Scientist: How can a nanobody hold a surface where hydrophobic helix side chains sit among charged residues and exposed loop backbone? That is the problem posed by this HTH arsR-type domain-containing protein from Caldisericota.

The target sequence is: MKEAKEVFNVLSSELSIRILRLVVGRGEPVCVCEFATALERPSYEISKSLKQLRKISFLCSKRRGKYNYYSVQKINDAAKAVVFDVVAKLKDEIFKEDLNRFVKEVCSVKKR

The starting nanobody, our initial baseline, is: EVQLVESGGGLVQAGGSLRLSCVASGIDISTSSLAWYRQPPGNERDWVATIIDDYTNYADSVKGRFTVSRDNAKNTLYLQMNSLEPEDTATYYCWDVIYQIWGQGTLVTVSS

This is the structural model for those sequences.
């Protein structure tokens, strides 16, 4: 019960949902400043939401130079995977607008 | 059981075109978040394109040459590849972003 409550508490946030949808739409890891630009939110709000999304194991992070980059984590819990899939299937124009605003920023590093 | 099966690979001359197919079972293509990746010989898998809802996103190296589409009636994802170059030689994989399921891959060889 406690773990399920935490997942739904995190997902009650519009920002958390938009972060997930942006990462799903990108095939490459995303850093905080890229989220901030795409979602039009301050970096401190982005960082707080990313921490919560990592805590529920929906995202993972990897440090690349000075910055952390975030991507979808493989979700081993079947119930959590279904919840994440439901989020990925939500329909709202904001998700398309967020992806259209995405710009690779100075913190983006191309993989060699 | 979720399965993705790629087909349509082969040998093609530089400048040519090829259309790859990814037939899905156990998931509904019309609502899925799907991607194409490719693995050049001796290299890591590289992201090629993602389709989520009616939004498509492409790697810079293929933008303008490759197009992702889906045929919901056939539960099939397509990758139309035009103006092929030798560096497009790779095994191409279909990928479900959420459940992280790969297809078996289909080999594309572009000769000069």
């Amino acid at each position: 019960m406690k773990e399920a409550k935490e997942v739904f508490n995190v997902l009650s946030s519009e920002l958390s949902i938009r972060i997930l949808r942006l990462v799903v739409g990108r095939g490459e890891p995303v850093c905080v400043c890229e989220f901030a630009t795409a979602l039009e939110r301050p970096s401190y709000e982005i960082s707080k939401s990313l921490k919560q999304l990592r805590k529920i194991s929906f995202l993972c992070s990897k440090r690349r130079g000075k910055y952390n980059y975030y991507s979808v984590q493989k979700i081993n819990d079947a119930a959590k995977a279904v919840v994440f899939d439901v989020v990925a299937k939500l329909k709202d124009e904001i998700f398309k607008e967020d992806l259209n605003r995405f710009v690779k920023e100075v913190c983006s590093v191309k993989k060699r | 059981e979720v399965q993705l099966v790629e087909s349509g690979g082969g040998l093609v001359q530089a400048g040519g075109s090829l259309r790859l197919s990814c037939v899905a079972s156990g998931i509904d293509i019309s609502t899925s978040s799907l991607a194409w990746y490719r693995q050049p010989p001796g290299n890591e898998r590289d992201w090629v394109a993602t389709i989520i809802d009616d939004y498509t996103n492409y790697a810079d190296s293929v933008k303008g040459r490759f197009t992702v589409s889906r045929d919901n009636a056939k539960n099939t994802l397509y990758l139309q590849m035009n103006s092929l170059e030798p560096e497009d030689t790779a095994t191409y994989y279909c990928w479900d972003v959420i459940y992280q399921i790969w297809g078996q891959g289909t080999l594309v060889t572009v000769s000069s």

Colleague: Every structure and binding outcome here is computed, not measured. Numbering runs sequentially along each chain, without an antibody scheme.

Scientist: Would Y55W, in CDR2, hurt the binder's grip?

Colleague: No, predicted binding holds steady. Tyrosine rests against the target's L99, and tryptophan adds its G25. However, the binder's Y99 loses a hydrogen bond to the target's D85, so gains and losses may cancel. Tyrosine stays.

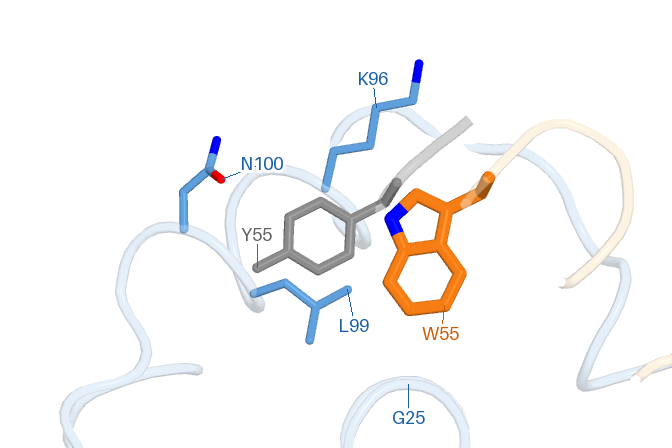
Y55W near the target's G25 and L99, with the old side chain gray, the new one orange and target residues blue. Throughout, dashed lines are the polar contacts of just the one model drawn; the text counts only contacts that most of the models share.

Scientist: Does I98E, in CDR3, make a better binder than the baseline?

Colleague: No, a far poorer one in the prediction. Isoleucine nestles among the target's V24, F84, D85 and A88, while the glutamate candidate has no reliable placement. Burying a negative charge in that mostly hydrophobic patch, beside an aspartate, is probably costly.

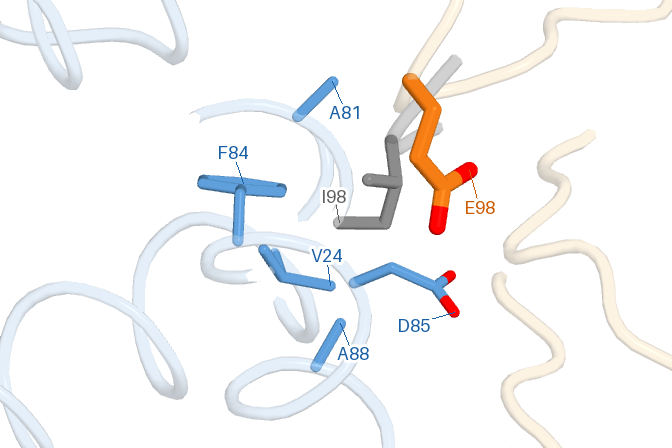
I98E with the target's V24, F84, D85 and A88.

Scientist: What is the net effect of T50N with N57W, both in CDR2?

Colleague: A predicted loss. The original residues only graze the target's stretch from V24 to G27, and the candidate cannot be placed confidently. Tryptophan might crowd that stretch, but neither replacement can be blamed separately.

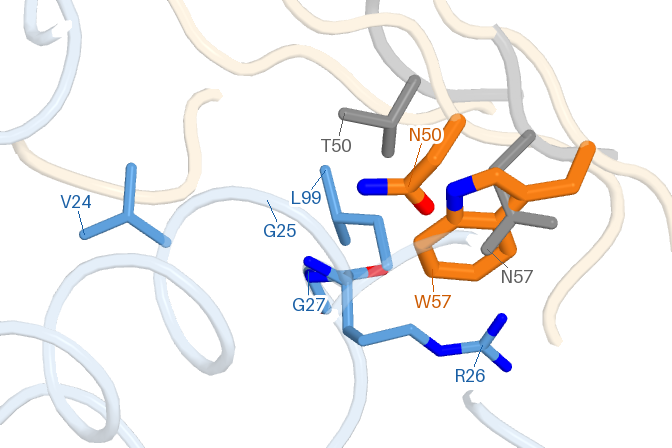
T50N and N57W near the target's V24, G25, R26 and G27.

Scientist: Would Y99L with Q100P, in CDR3, weaken the grip?

Colleague: Yes, severely, the model suggests. The binder's Y99 lies against the target's A81 and hydrogen-bonds to its D85, while Q100 meets the target's K74. The candidate finds no dependable pose. Leucine lacks the hydroxyl and proline restricts the backbone, so either could be responsible.

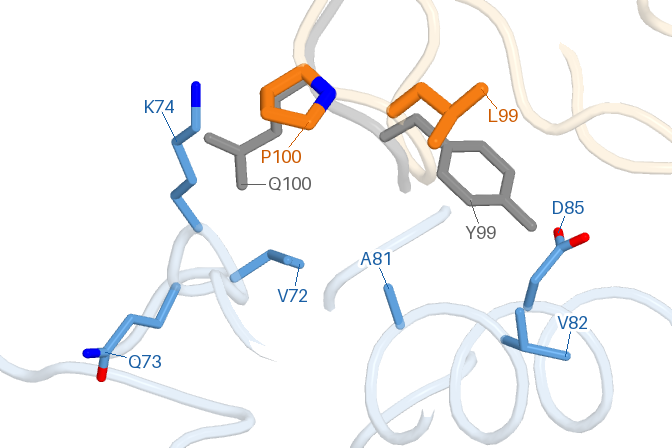
Y99L and Q100P laid onto the earlier pose, near the target's K74, A81 and D85.

Scientist: Is V97F, also in CDR3, an improvement?

Colleague: No, it is predicted to be far poorer. Valine touches the target's V24, whereas phenylalanine leaves the docking uncertain. The space may be too tight for a ring.

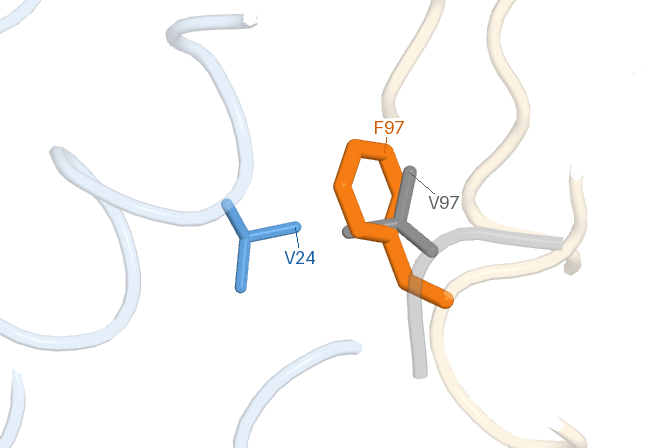
V97F laid onto the earlier pose, beside the target's V24.

Scientist: What does I52L, in CDR2, do overall?

Colleague: It brings a computed gain and becomes the baseline. Isoleucine contacts the target's V24 and G25, and leucine keeps only G25. But the binder's S33 and T50 gain hydrogen bonds to the backbone of the target's V24 and R26, respectively. Moving the side chain's branch outward may let these neighbors settle in.

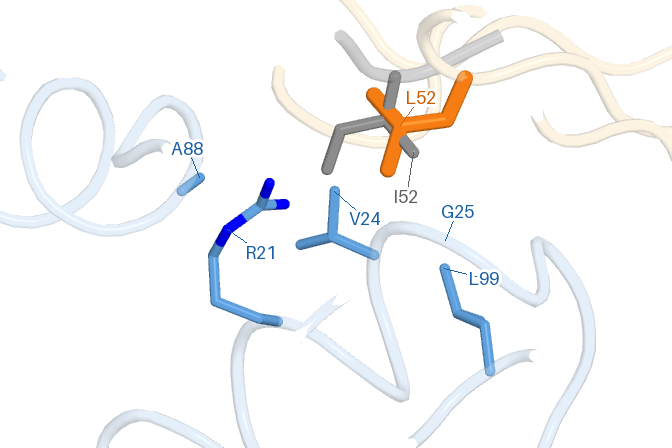
I52L near the target's V24 and G25.

Scientist: Would Y55G hurt binding?

Colleague: No, it improves predicted binding and joins the baseline. Tyrosine's contact with the target's L99 disappears, and the pose shifts. The binder's S33 releases the target's V24, but its D54 forms a salt bridge with the target's R21, and framework residues Y37 and W47 settle against the target's G27. Losing the ring or gaining flexibility may permit this seating.

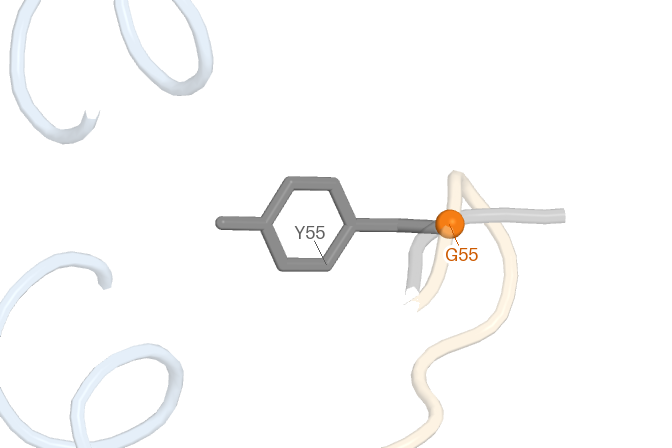
Y55G with the old binder laid onto the new pose and no target residue close enough to draw.

Scientist: Is the reversal, L52I, better in this pose?

Colleague: No, it is modelled as poorer. Leucine now touches the target's V24. Isoleucine touches both V24 and R21, but the binder's D54 loses its salt bridge to that arginine. The extra contact may disturb a more useful pairing, so leucine stays.

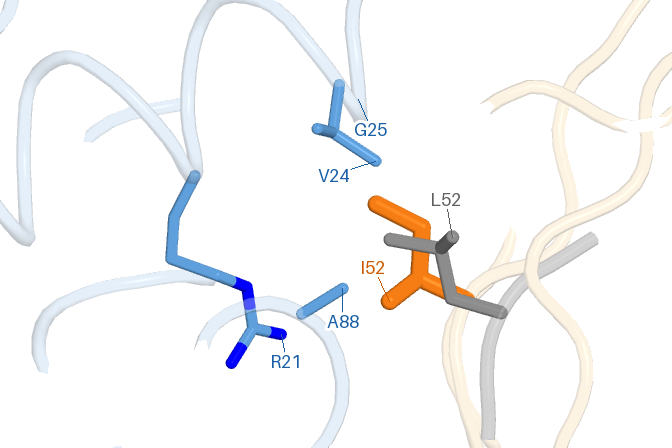
L52I near the target's R21 and V24.

Scientist: What is the net effect of D53K, in CDR2?

Colleague: Essentially none is predicted. Aspartate forms a salt bridge with the target's K91, while lysine makes no lasting contact. The bridge seems dispensable, though the baseline keeps it.

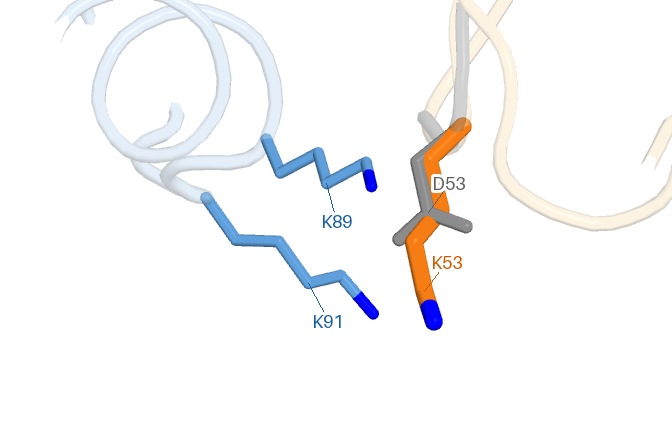
D53K near the target's K89 and K91.

Scientist: Would V97I loosen the grip?

Colleague: No, binding is expected to hold. Isoleucine meets the target's V24 just as valine does, so one extra carbon apparently fits. The binder's D53 loses its bridge without evident cost. Valine stays.

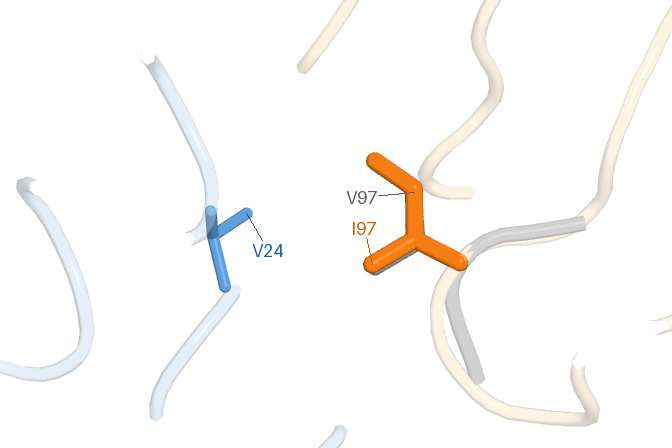
V97I beside the target's V24.

Scientist: Does L52E give a better binder?

Colleague: No, a far poorer one by prediction. Leucine's contact with the target's V24 gives way to an unresolved pose. Although the target's R21 is nearby, this spot seems to need a hydrophobic side chain.

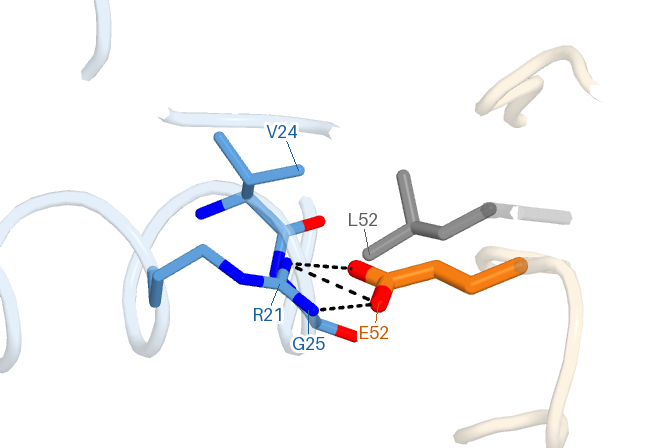
L52E near the target's R21, V24 and G25.

Scientist: Where does D53G leave binding?

Colleague: At a predicted net loss. The bridge to the target's K91 goes, and glycine merely brushes A88 and K91. Since lysine is tolerated here, the missing bridge hardly explains it. Glycine may make the loop too flexible.

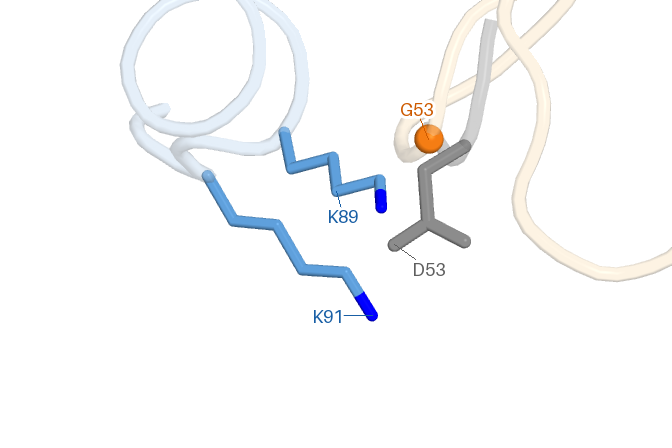
D53G near the target's K89 and K91.

Scientist: Would T31S, in CDR1, hurt the grip?

Colleague: No, modelled binding holds steady. Both residues hydrogen-bond to the target's K89 through their own backbone, so threonine's methyl seems unimportant. The binder's D53 again loses its bridge. The baseline is unchanged.

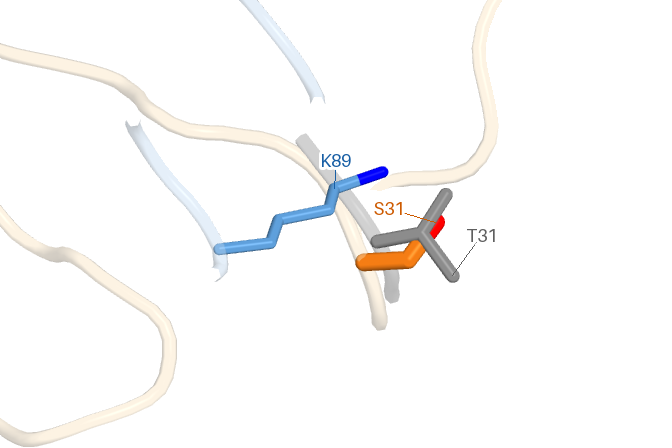
T31S beside the target's K89.

Scientist: Is V97W better than the baseline?

Colleague: No, it is computed to be far poorer. Tryptophan keeps valine's contact with the target's V24 and adds G27 and V72, while the binder's I98 leaves the target's A81. Contacts alone don't explain so large a loss, but the phenylalanine result also suggests that rings fit badly here.

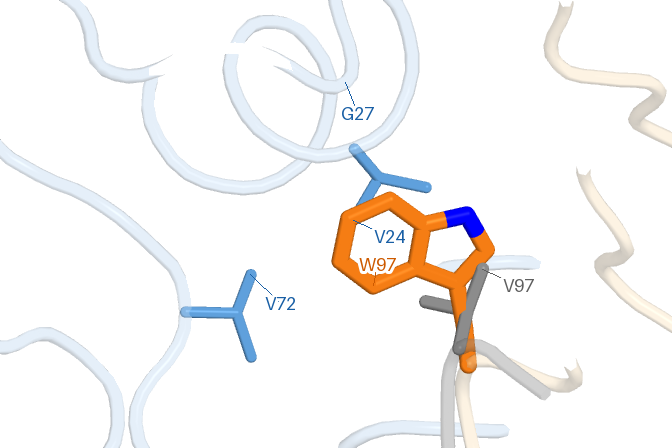
V97W among the target's V24, G27 and V72.

Scientist: What is the net effect of Q100N?

Colleague: A large predicted loss. Glutamine rests on the target's K74 and hydrogen-bonds to the backbone of Q73 and K74. With asparagine, no convincing complex emerges. Being one carbon shorter, it may not reach that loop.

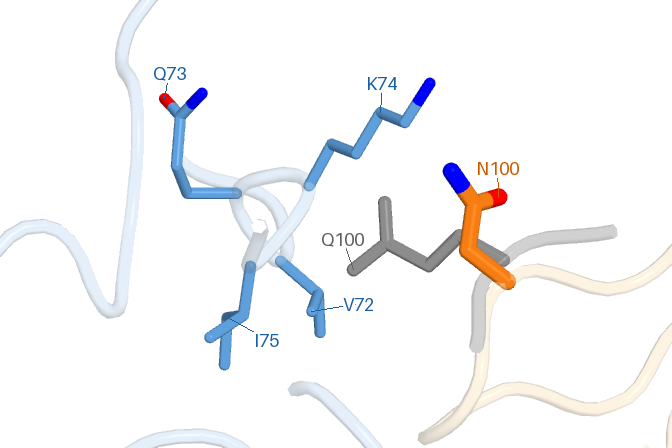
Q100N near the target's Q73 and K74.

Scientist: Would T31K weaken binding?

Colleague: No, the prediction stays level. The backbone hydrogen bond to the target's K89 survives, which fits an interaction largely indifferent to the side chain. Threonine stays.

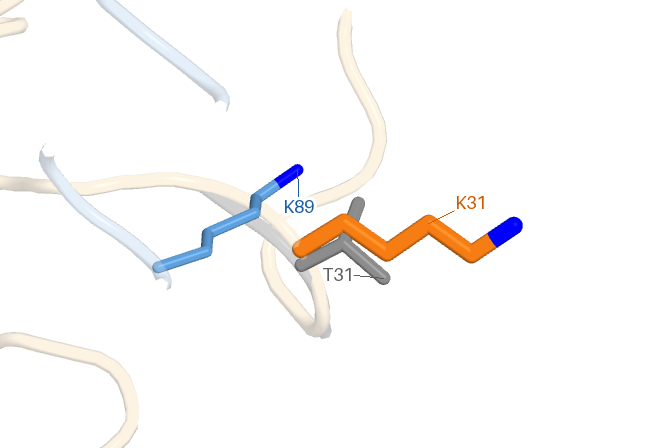
T31K beside the target's K89.

Scientist: Does S32A in CDR1, together with Q100F, make a better binder?

Colleague: Yes, in the prediction, and both enter the baseline. Neither serine nor alanine at 32 holds a steady target contact. Phenylalanine trades glutamine's hydrogen bonds for packing against the target's V72, Q73 and K74. A ring could suit the valine and the lysine's carbon chain, though the two replacements' contributions cannot be separated.

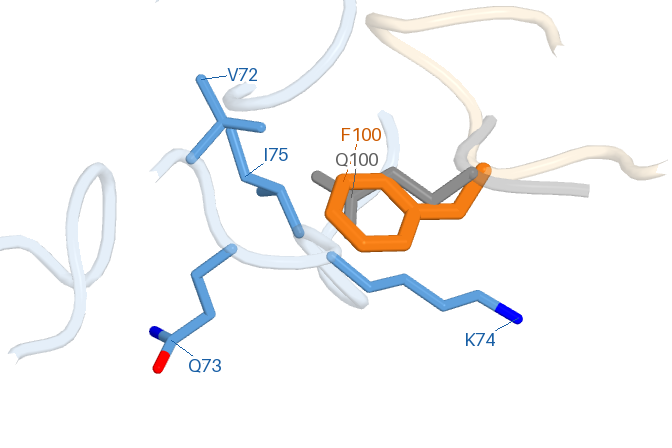
Q100F, from the candidate also carrying S32A, near the target's V72, Q73 and K74.

Scientist: What is the net effect of L52F with N57G?

Colleague: A large computed loss. Leucine sits on the target's V24, whereas phenylalanine lies against G25 and L99 instead. Position 57 makes only glancing contact either way, and the binder's D54 loses its backbone hydrogen bond to the target's K96. A misplaced ring or a looser loop could be responsible.

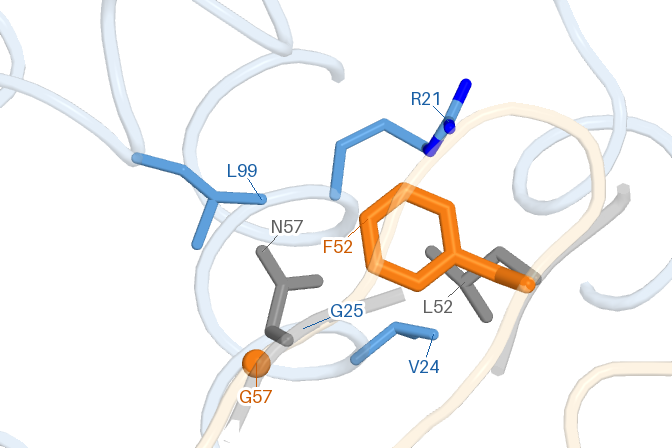
L52F and N57G near the target's V24, G25 and L99.

Scientist: Which design comes out best?

Colleague: The one carrying S32A, I52L, Y55G and Q100F. It is predicted to bind far better than the start, with a confidently modelled interface.

Its sequence is: EVQLVESGGGLVQAGGSLRLSCVASGIDISTASLAWYRQPPGNERDWVATILDDGTNYADSVKGRFTVSRDNAKNTLYLQMNSLEPEDTATYYCWDVIYFIWGQGTLVTVSS

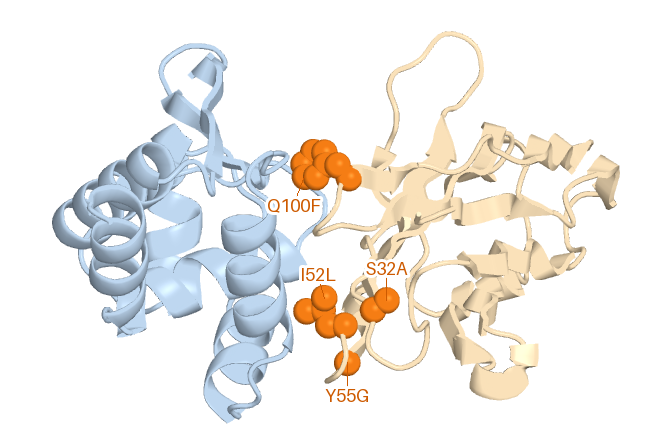
The final complex, with the target pale blue, the binder pale orange and side chains differing from the start as orange spheres.

Scientist: So what does this target want from a binder?

Colleague: The predictions favor hydrophobic side chains of suitable shape, flanked by polar contacts. In CDR2, that means leucine at 52 against the target's V24, aspartate at 54 paired with the target's R21, and glycine at 55. Framework residues Y37 and W47 cover the target's loop around G27.

In CDR3, they favor a compact aliphatic residue at 97, isoleucine at 98 against the target's F84 and D85, and tyrosine at 99 hydrogen-bonding to that aspartate. Position 100 seems to need enough reach for the target's V72 to K74, which phenylalanine supplies in the best design, alongside alanine at 32.

Position 31 is tolerant, and the salt bridge from 53 appears optional. The predictions argue against glutamate at 52 or 98, aromatic rings at 97, glycine at 53 and asparagine at 100.